# Nanobody substitutions against a SnoaL-like domain-containing protein

A lone tryptophan, set in a helix, was the most distinctive residue at this site on a SnoaL-like domain-containing protein. It shared the site with strands bearing aromatic side chains and with loops that mixed methionine and proline with polar and acidic residues.

Target sequence: MNTQDVANQWKTMCEQGKNLECIEQLYAENIVSREMPGMPNEVTTGKQNVWNKSKAWEDSVESVHASEIGEPVVAGNFFTAKMGFDCTFKEGGRQKMEEVCVYEVKDGKITSEQYFYSMP

Starting nanobody (VHH) sequence: EVQLVESGGGLVQPGGSLTLSCAASGSTLSTFVMAWYRQAPGKKRELVAEIFSNGSTNYMDSVKGRFTISRDNAKNSVYLQMNSLRAEDTAVYYCAAFRYGGGGLLLSHWGQGTLVTVSS

This is the structural model for those sequences.
Amino acid sequence: MNTQDVANQWKTMCEQGKNLECIEQLYAENIVSREMPGMPNEVTTGKQNVWNKSKAWEDSVESVHASEIGEPVVAGNFFTAKMGFDCTFKEGGRQKMEEVCVYEVKDGKITSEQYFYSMP
Amino acid sequence: EVQLVESGGGLVQPGGSLTLSCAASGSTLSTFVMAWYRQAPGKKRELVAEIFSNGSTNYMDSVKGRFTISRDNAKNSVYLQMNSLRAEDTAVYYCAAFRYGGGGLLLSHWGQGTLVTVSS
């Protein structure tokens, strides 16, 4: 699978709410996942750890009011997309958030991800 | 609406101690990563200490051994014990609450800050 194929599968699975399955199928075992510089727990390494992180987030959600998965933009071994959600969390109430994530692809697998979002 | 309110800042001599408190209202934050940041005049905001929901902690190198972060989920509060204070610790200190998710989406709340001045 080339980078465009990975991006297309990523979008399809994310639109279907299959975020954990996306990690299981598309992420490399040695993936590096990065939050923005200076954030607590900035780097998560390893597919199982990234899966656990995503699972914890899903478990923190009480209800999803809306979500949006933007069309991926592909350049070389990278693709990027905007993601948005409007959720009520079990703690913290209702939040509407948007982010951009840049994914790096090698040998048909996502090997790194970097999230960007506005900070207060 | 979640609010974080810092207190305990003030003027202290080098070598002295101070305890900062951060009280949360509007929701429980037991599943959040709680953190203290600081910003000195003309400098970027930097992470000082963080404490995870499971109680594990991280510190910036220059405060390790001198500062202790703790949380009390029953009081919905987080604390920063600052010992052996130095002039370079002078800054506005901010309490923050972060939630990390498997999609990289971040839910965050910030306090208004409390001034700590270390001066002879």

Every structure and binding outcome described here was predicted by computer, and none was measured. Numbering runs sequentially along each chain, without an antibody scheme, which makes the target's tryptophan W57. All substitutions were in the nanobody's binding loops, CDR1, CDR2 and CDR3. Each mutant was made from, and compared with, the best design so far, called the baseline.

## R99V

Replacing this CDR3 arginine with valine was predicted to be harmful. A long, positively charged side chain gave way to a short hydrophobic one. Neither the starting design nor the mutant could be placed reliably on the target, so contacts could not explain the difference. R99 stayed.

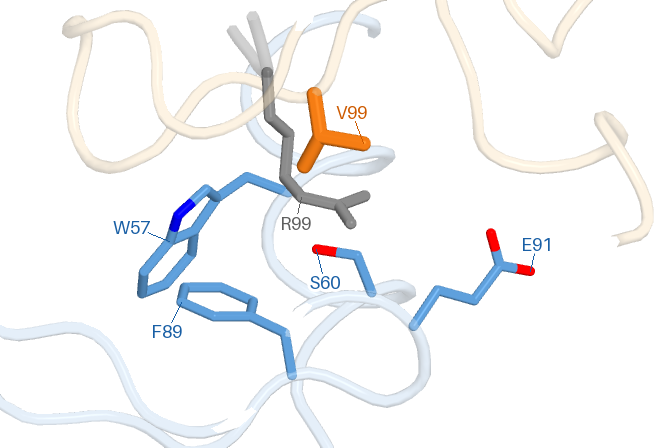
R99V is shown with target W57, S60, F89 and E91, with the old side chain in gray, the new one in orange and the target's residues in blue. Each close-up shows one of several predicted models, with close polar atoms joined by dashes; the text follows the consensus of the predictions, so the two can differ.

## F98R and L105Y

This CDR3 double mutant underperformed the starting design in silico and was set aside. It exchanged an aromatic ring for a charge at 98, and leucine for a larger, more polar ring at 105. With the docking uncertain before and after, neither substitution could be singled out.

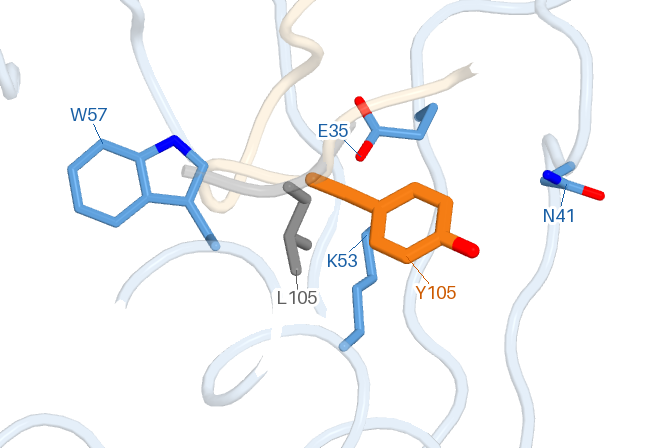
L105Y is shown with target E35, N41, K53 and W57, with the old binder laid onto the new pose.

## L106V

Shortening this CDR3 leucine to valine was predicted to be helpful, and the mutant became the baseline. The nanobody now took up a well-defined position, in which V106 just grazed target W57 and M97. Such light contact suggested that the benefit came from how the smaller, beta-branched residue let the loop sit.

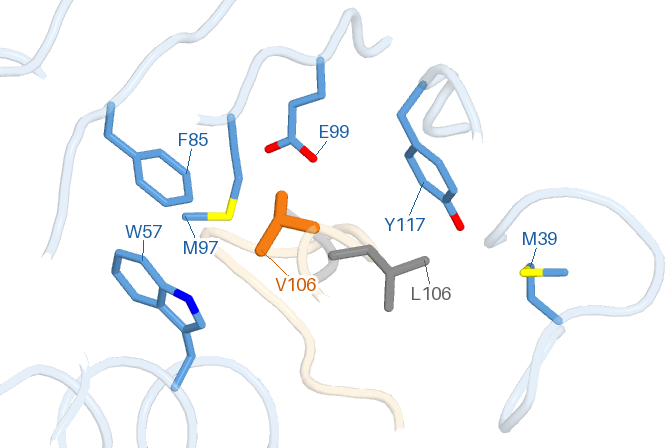
L106V appears with target M39, W57, F85, M97, E99 and Y117.

## F32R

In silico, F32R underperformed the baseline by a wide margin and was dropped. In CDR1, F32 had rested against target E91, whereas the mutant had no dependable binding mode. Arginine beside glutamate might seem attractive, but the ring probably supplied a flat packing surface that a flexible, charged chain could not replace.

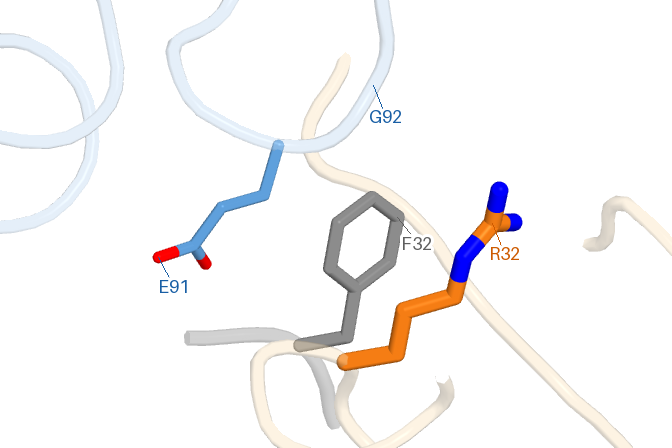
F32R is drawn with target E91 and G92.

## Y100L

The CDR3 mutant Y100L outperformed the baseline in silico and replaced it. Y100 had lain against target E35, P40, N41 and K53 and hydrogen-bonded to the P40 backbone. Leucine kept only the packing against P40 and N41. Nearby, however, binder L105 gained a backbone hydrogen bond to target W57 and packing against E99. The smaller side chain may have let the rest of the loop settle more favorably.

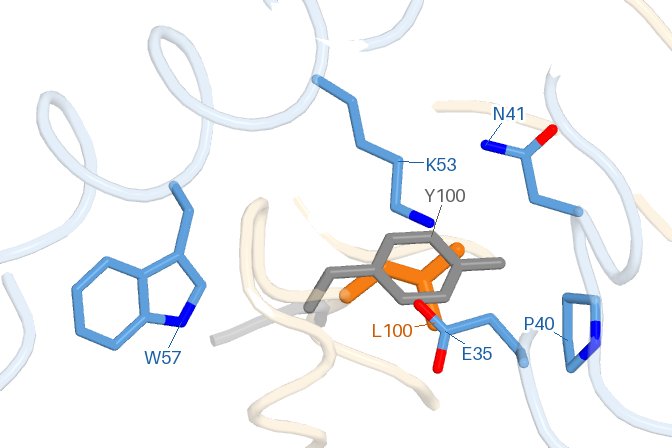
Y100L is shown with target E35, P40, N41, K53 and W57.

## E50R and F98R

Arginines at both 50 (CDR2) and 98 (CDR3) were predicted to be harmful and were not kept. E50 had contacted target P40, and F98 both M39 and P40. In the mutant the nanobody shifted, and the arginines engaged the end of the target chain, R50 at M119 and P120, and R98 at P120. Binder Y37 and F52 gained contacts too, but S27, T28 and S30 lost hydrogen bonds to the target's E91–G92 loop, a loss that plausibly outweighed the gains.

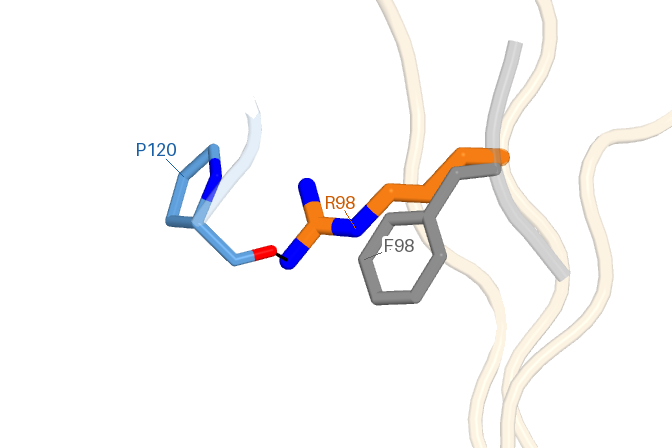
F98R is shown with target P120, with the old binder superimposed on the new pose.

## L29I

L29I was predicted to be harmless but offered no advantage, so the baseline stood. Leucine and isoleucine alike only brushed target E91 from this CDR1 position, consistent with a conservative exchange at the margin of the interface.

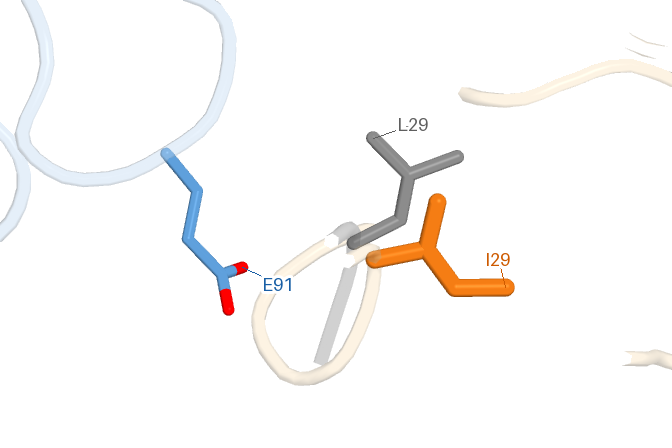
L29I appears with target E91.

## F98D

Aspartate at 98 was predicted to be very harmful and was rejected. The F98 ring had leaned on target M39 and P40, and without it the nanobody found no settled position. A short, charged side chain likely made a poor partner for that nonpolar surface.

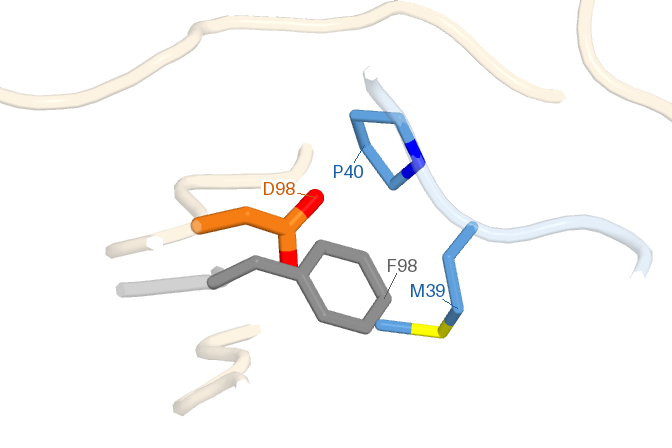
F98D is drawn with target M39 and P40.

## F98R

On its own, F98R underperformed severely in silico, and F98 remained. The packing against target M39 and P40 again gave way to an uncertain placement. Since charges of both signs fared badly, the position seemed to need hydrophobic bulk.

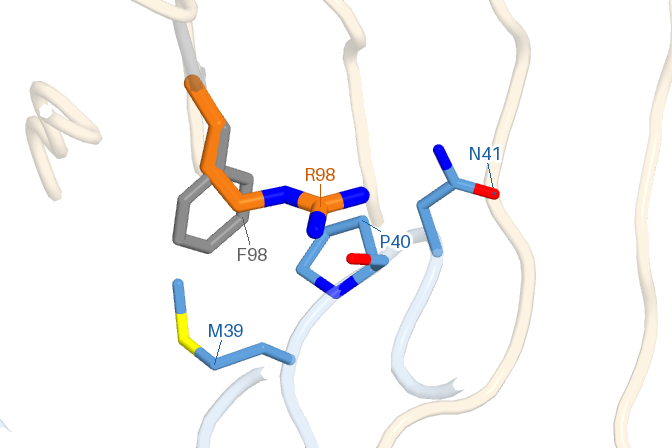
F98R is shown with target M39, P40 and N41, with the mutant laid onto the earlier design's pose.

## T31N and L100F

Together, these substitutions underperformed the baseline in silico, and neither was retained. In CDR1, N31 preserved the packing and backbone hydrogen bond with target E91 but lost the bond made by the threonine hydroxyl. In CDR3, F100 reached beyond target P40 and N41 to E35, M39 and K53, while binder L105 lost its backbone bond to target W57. That resembled the arrangement with tyrosine at 100, although either substitution could have been responsible.

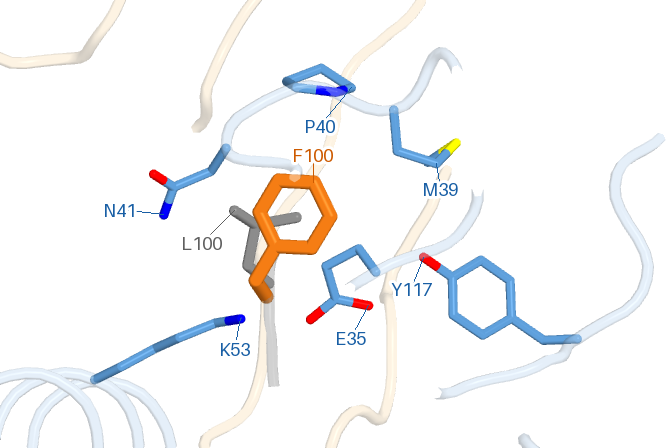
L100F appears with target E35, M39, P40, N41, K53 and Y117.

## F32Y

Adding a hydroxyl through F32Y was predicted to be harmless, and the baseline was unchanged. Tyrosine maintained the ring's contact with target E91 and added a hydrogen bond to its backbone. The bond brought no evident benefit, perhaps because both partners had to give up bonds to water to form it.

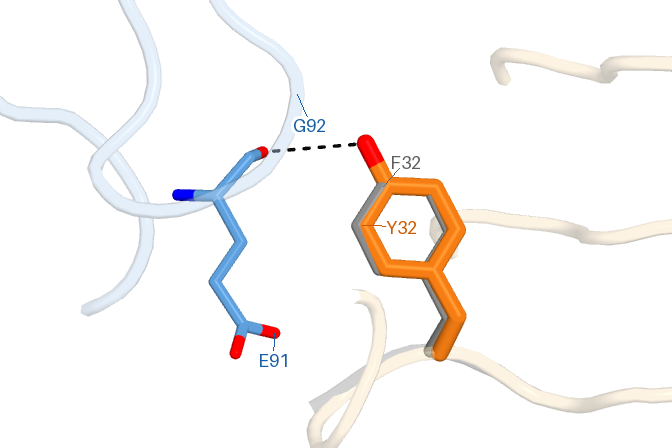
F32Y is drawn with target E91 and G92.

## L29I and G103A

This pair performed about level with the baseline in silico and was not adopted. I29 still only skimmed target E91. In CDR3, A103 lightly touched target N19, S54, M83, E99 and Y115, and the backbone hydrogen bond to Y115 passed from binder G103 to G102. Binder L105 lost its bond to target W57. The loop apparently absorbed the extra methyl group by rearranging.

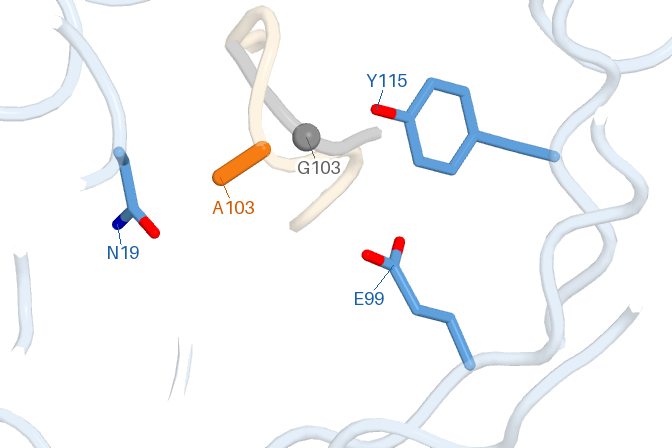
G103A is shown with target N19, E99 and Y115.

## S27Y

Tyrosine in place of this CDR1 serine was predicted to be strongly harmful, so S27 stayed. The serine had hydrogen-bonded to the backbone of target G92, whereas the mutant could not be docked with any certainty. A large ring probably could not put its hydroxyl where the serine's had been.

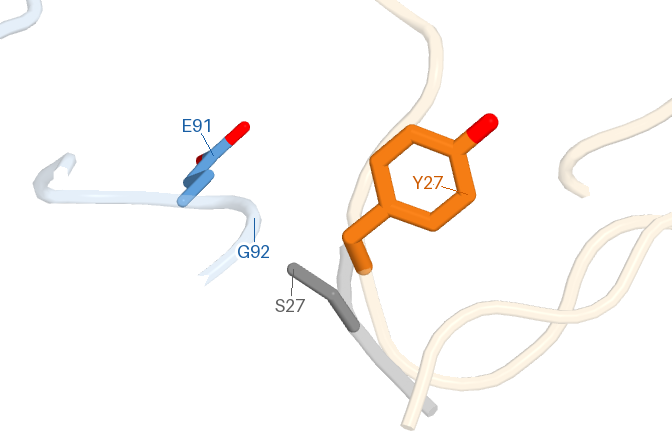
S27Y appears with target E91 and G92.

## S27T

S27T also greatly underperformed in silico and was discarded. Threonine retained a hydroxyl that might have reached target G92, yet no clear binding arrangement emerged. Taken with the tyrosine result, this suggested that position 27 tolerated little extra bulk, even a methyl group.

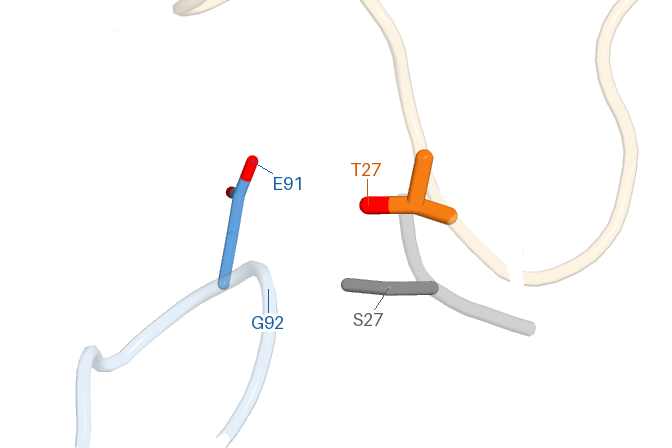
S27T is drawn with target E91 and G92.

## L105P

Proline at CDR3 position 105 was predicted to be harmless, though it did not displace the baseline. Like leucine, it nestled against target W57, F85, M97 and E99 and made a backbone hydrogen bond to W57. The backbone bond to E99 disappeared, consistent with proline's lack of an amide hydrogen. The preserved packing seemed to suffice.

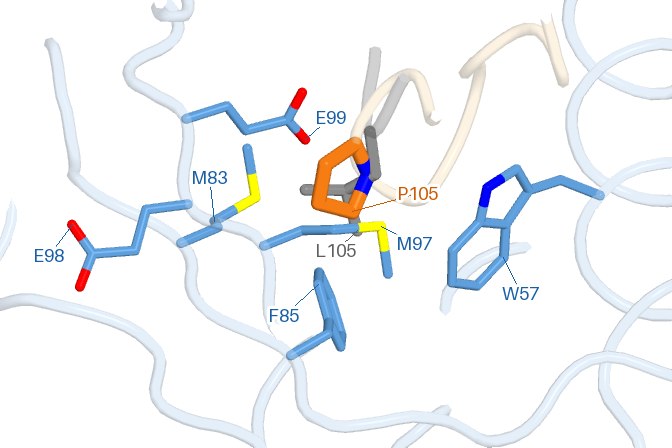
L105P is shown with target W57, M83, F85, M97, E98 and E99.

## V33I and F52L

This double mutant outperformed the baseline by a large margin in silico, and both substitutions were carried forward. In CDR1, V33 had contacted target P40, and the longer isoleucine reached N41 as well. In CDR2, leucine took over the phenylalanine's contact with target N41.

Elsewhere, binder T28 gained packing against target E91, and binder F98 against target M119. Binder L100 moved from target P40 and N41 to K53, and binder L105 lost its backbone bond to target W57. Enlarging one side chain while trimming the other may have improved the fit around P40 and N41, but neither was tested alone.

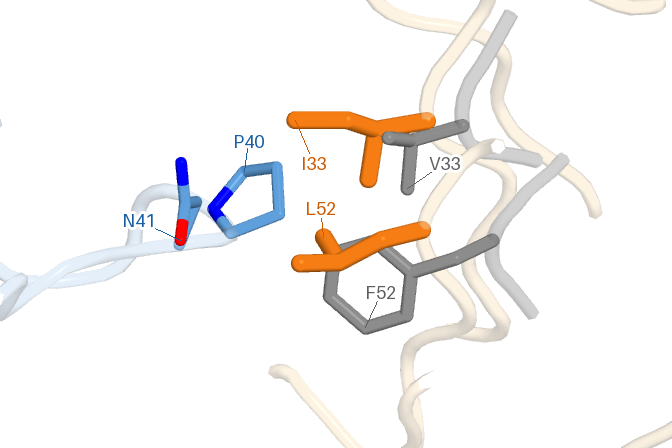
V33I and F52L appear with target P40 and N41.

## F32V

F32V was predicted to be highly harmful and was not kept. Valine scarcely reached target E91, where the ring had packed. Binder I33, F98 and L100 lost their contacts with target N41, M119 and K53, respectively. New contacts, from binder R99 to target S60 and from L100 to target E35 and M39, apparently did not compensate. With arginine also poor and tyrosine tolerated, position 32 seemed to need an aromatic ring.

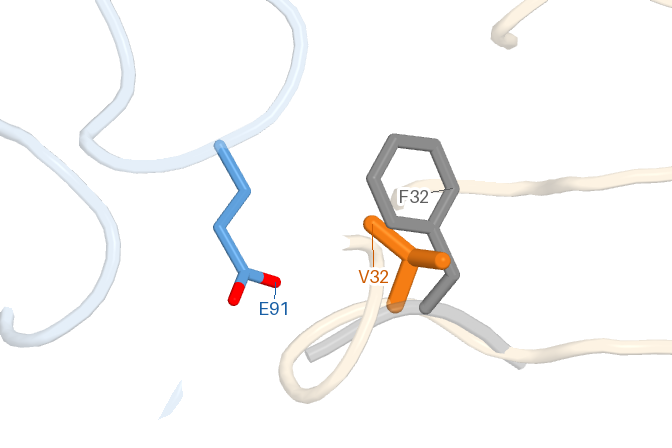
F32V is drawn with target E91.

## L29I and V106P

The combination underperformed in silico, leaving the baseline in place. I29 again made only glancing contact with target E91. V106 had by now packed against target M97, whereas P106 met Y117. Binder I33, F98 and L100 lost the same contacts as with F32V, while R99 gained a hydrogen bond to target S60 and L100 met target E35 and P40. Proline's rigid backbone was the likelier cause, since L29I had been harmless, although on an earlier baseline.

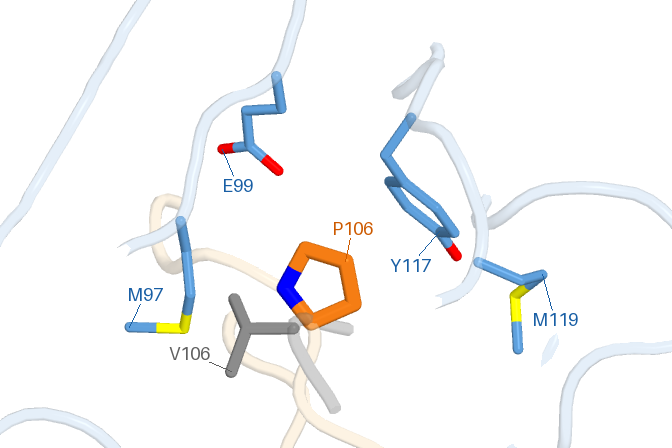
V106P is shown with target M97, E99, Y117 and M119.

## The final design and what the target wants

The best design carried V33I, F52L, Y100L and L106V. It far outperformed the starting nanobody in silico and had a confidently predicted interface.

Final sequence: EVQLVESGGGLVQPGGSLTLSCAASGSTLSTFIMAWYRQAPGKKRELVAEILSNGSTNYMDSVKGRFTISRDNAKNSVYLQMNSLRAEDTAVYYCAAFRLGGGGLVLSHWGQGTLVTVSS

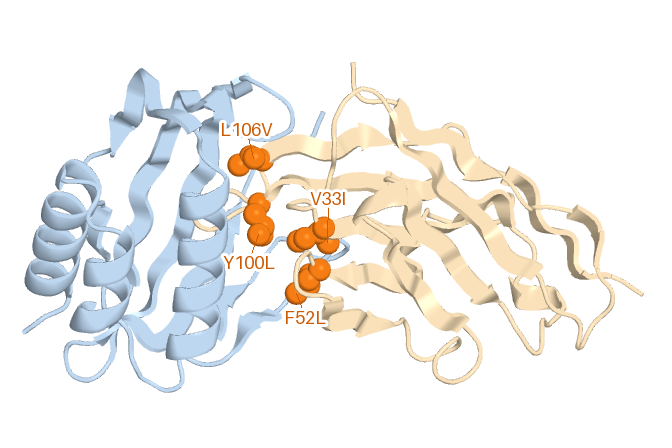
The whole final complex is shown with the target in pale blue, the binder in pale orange and the side chains that differ from the start as orange spheres.

The predictions favored a binder that held two target loops at once. At the target's E91–G92 loop, they favored small hydroxyl-bearing residues in CDR1: S27 bonded to the G92 backbone, while T28, S30 and T31 bonded to E91. An aromatic ring at binder position 32 packed against that glutamate, and binder R99 bonded to its backbone while resting on target F89.

Around the target's G38–N41 loop, the favored side chains were mostly hydrophobic, with the binder's I33 and L52 as a pair and phenylalanine at 98. Binder E50 and the framework residue Y37 added hydrogen bonds to that loop's backbone.

Further along CDR3, the predictions preferred modest aliphatic residues, with leucine at 100 against target K53 and valine at 106 against target M97. Binder G103 and G104 made backbone bonds to target K53 and E99, and binder L107 lay against target Q95. Binder L105 ended up against target E35, M39, P40, Y117 and M119, a different set of partners from its earlier ones.

The predictions argued against a charge at 98, extra bulk at 27, loss of the ring at 32 and, less certainly, an aromatic ring at 100 or proline at 106. They favored side chains that let the neighboring residues fit, even when another choice would itself have touched more of the target.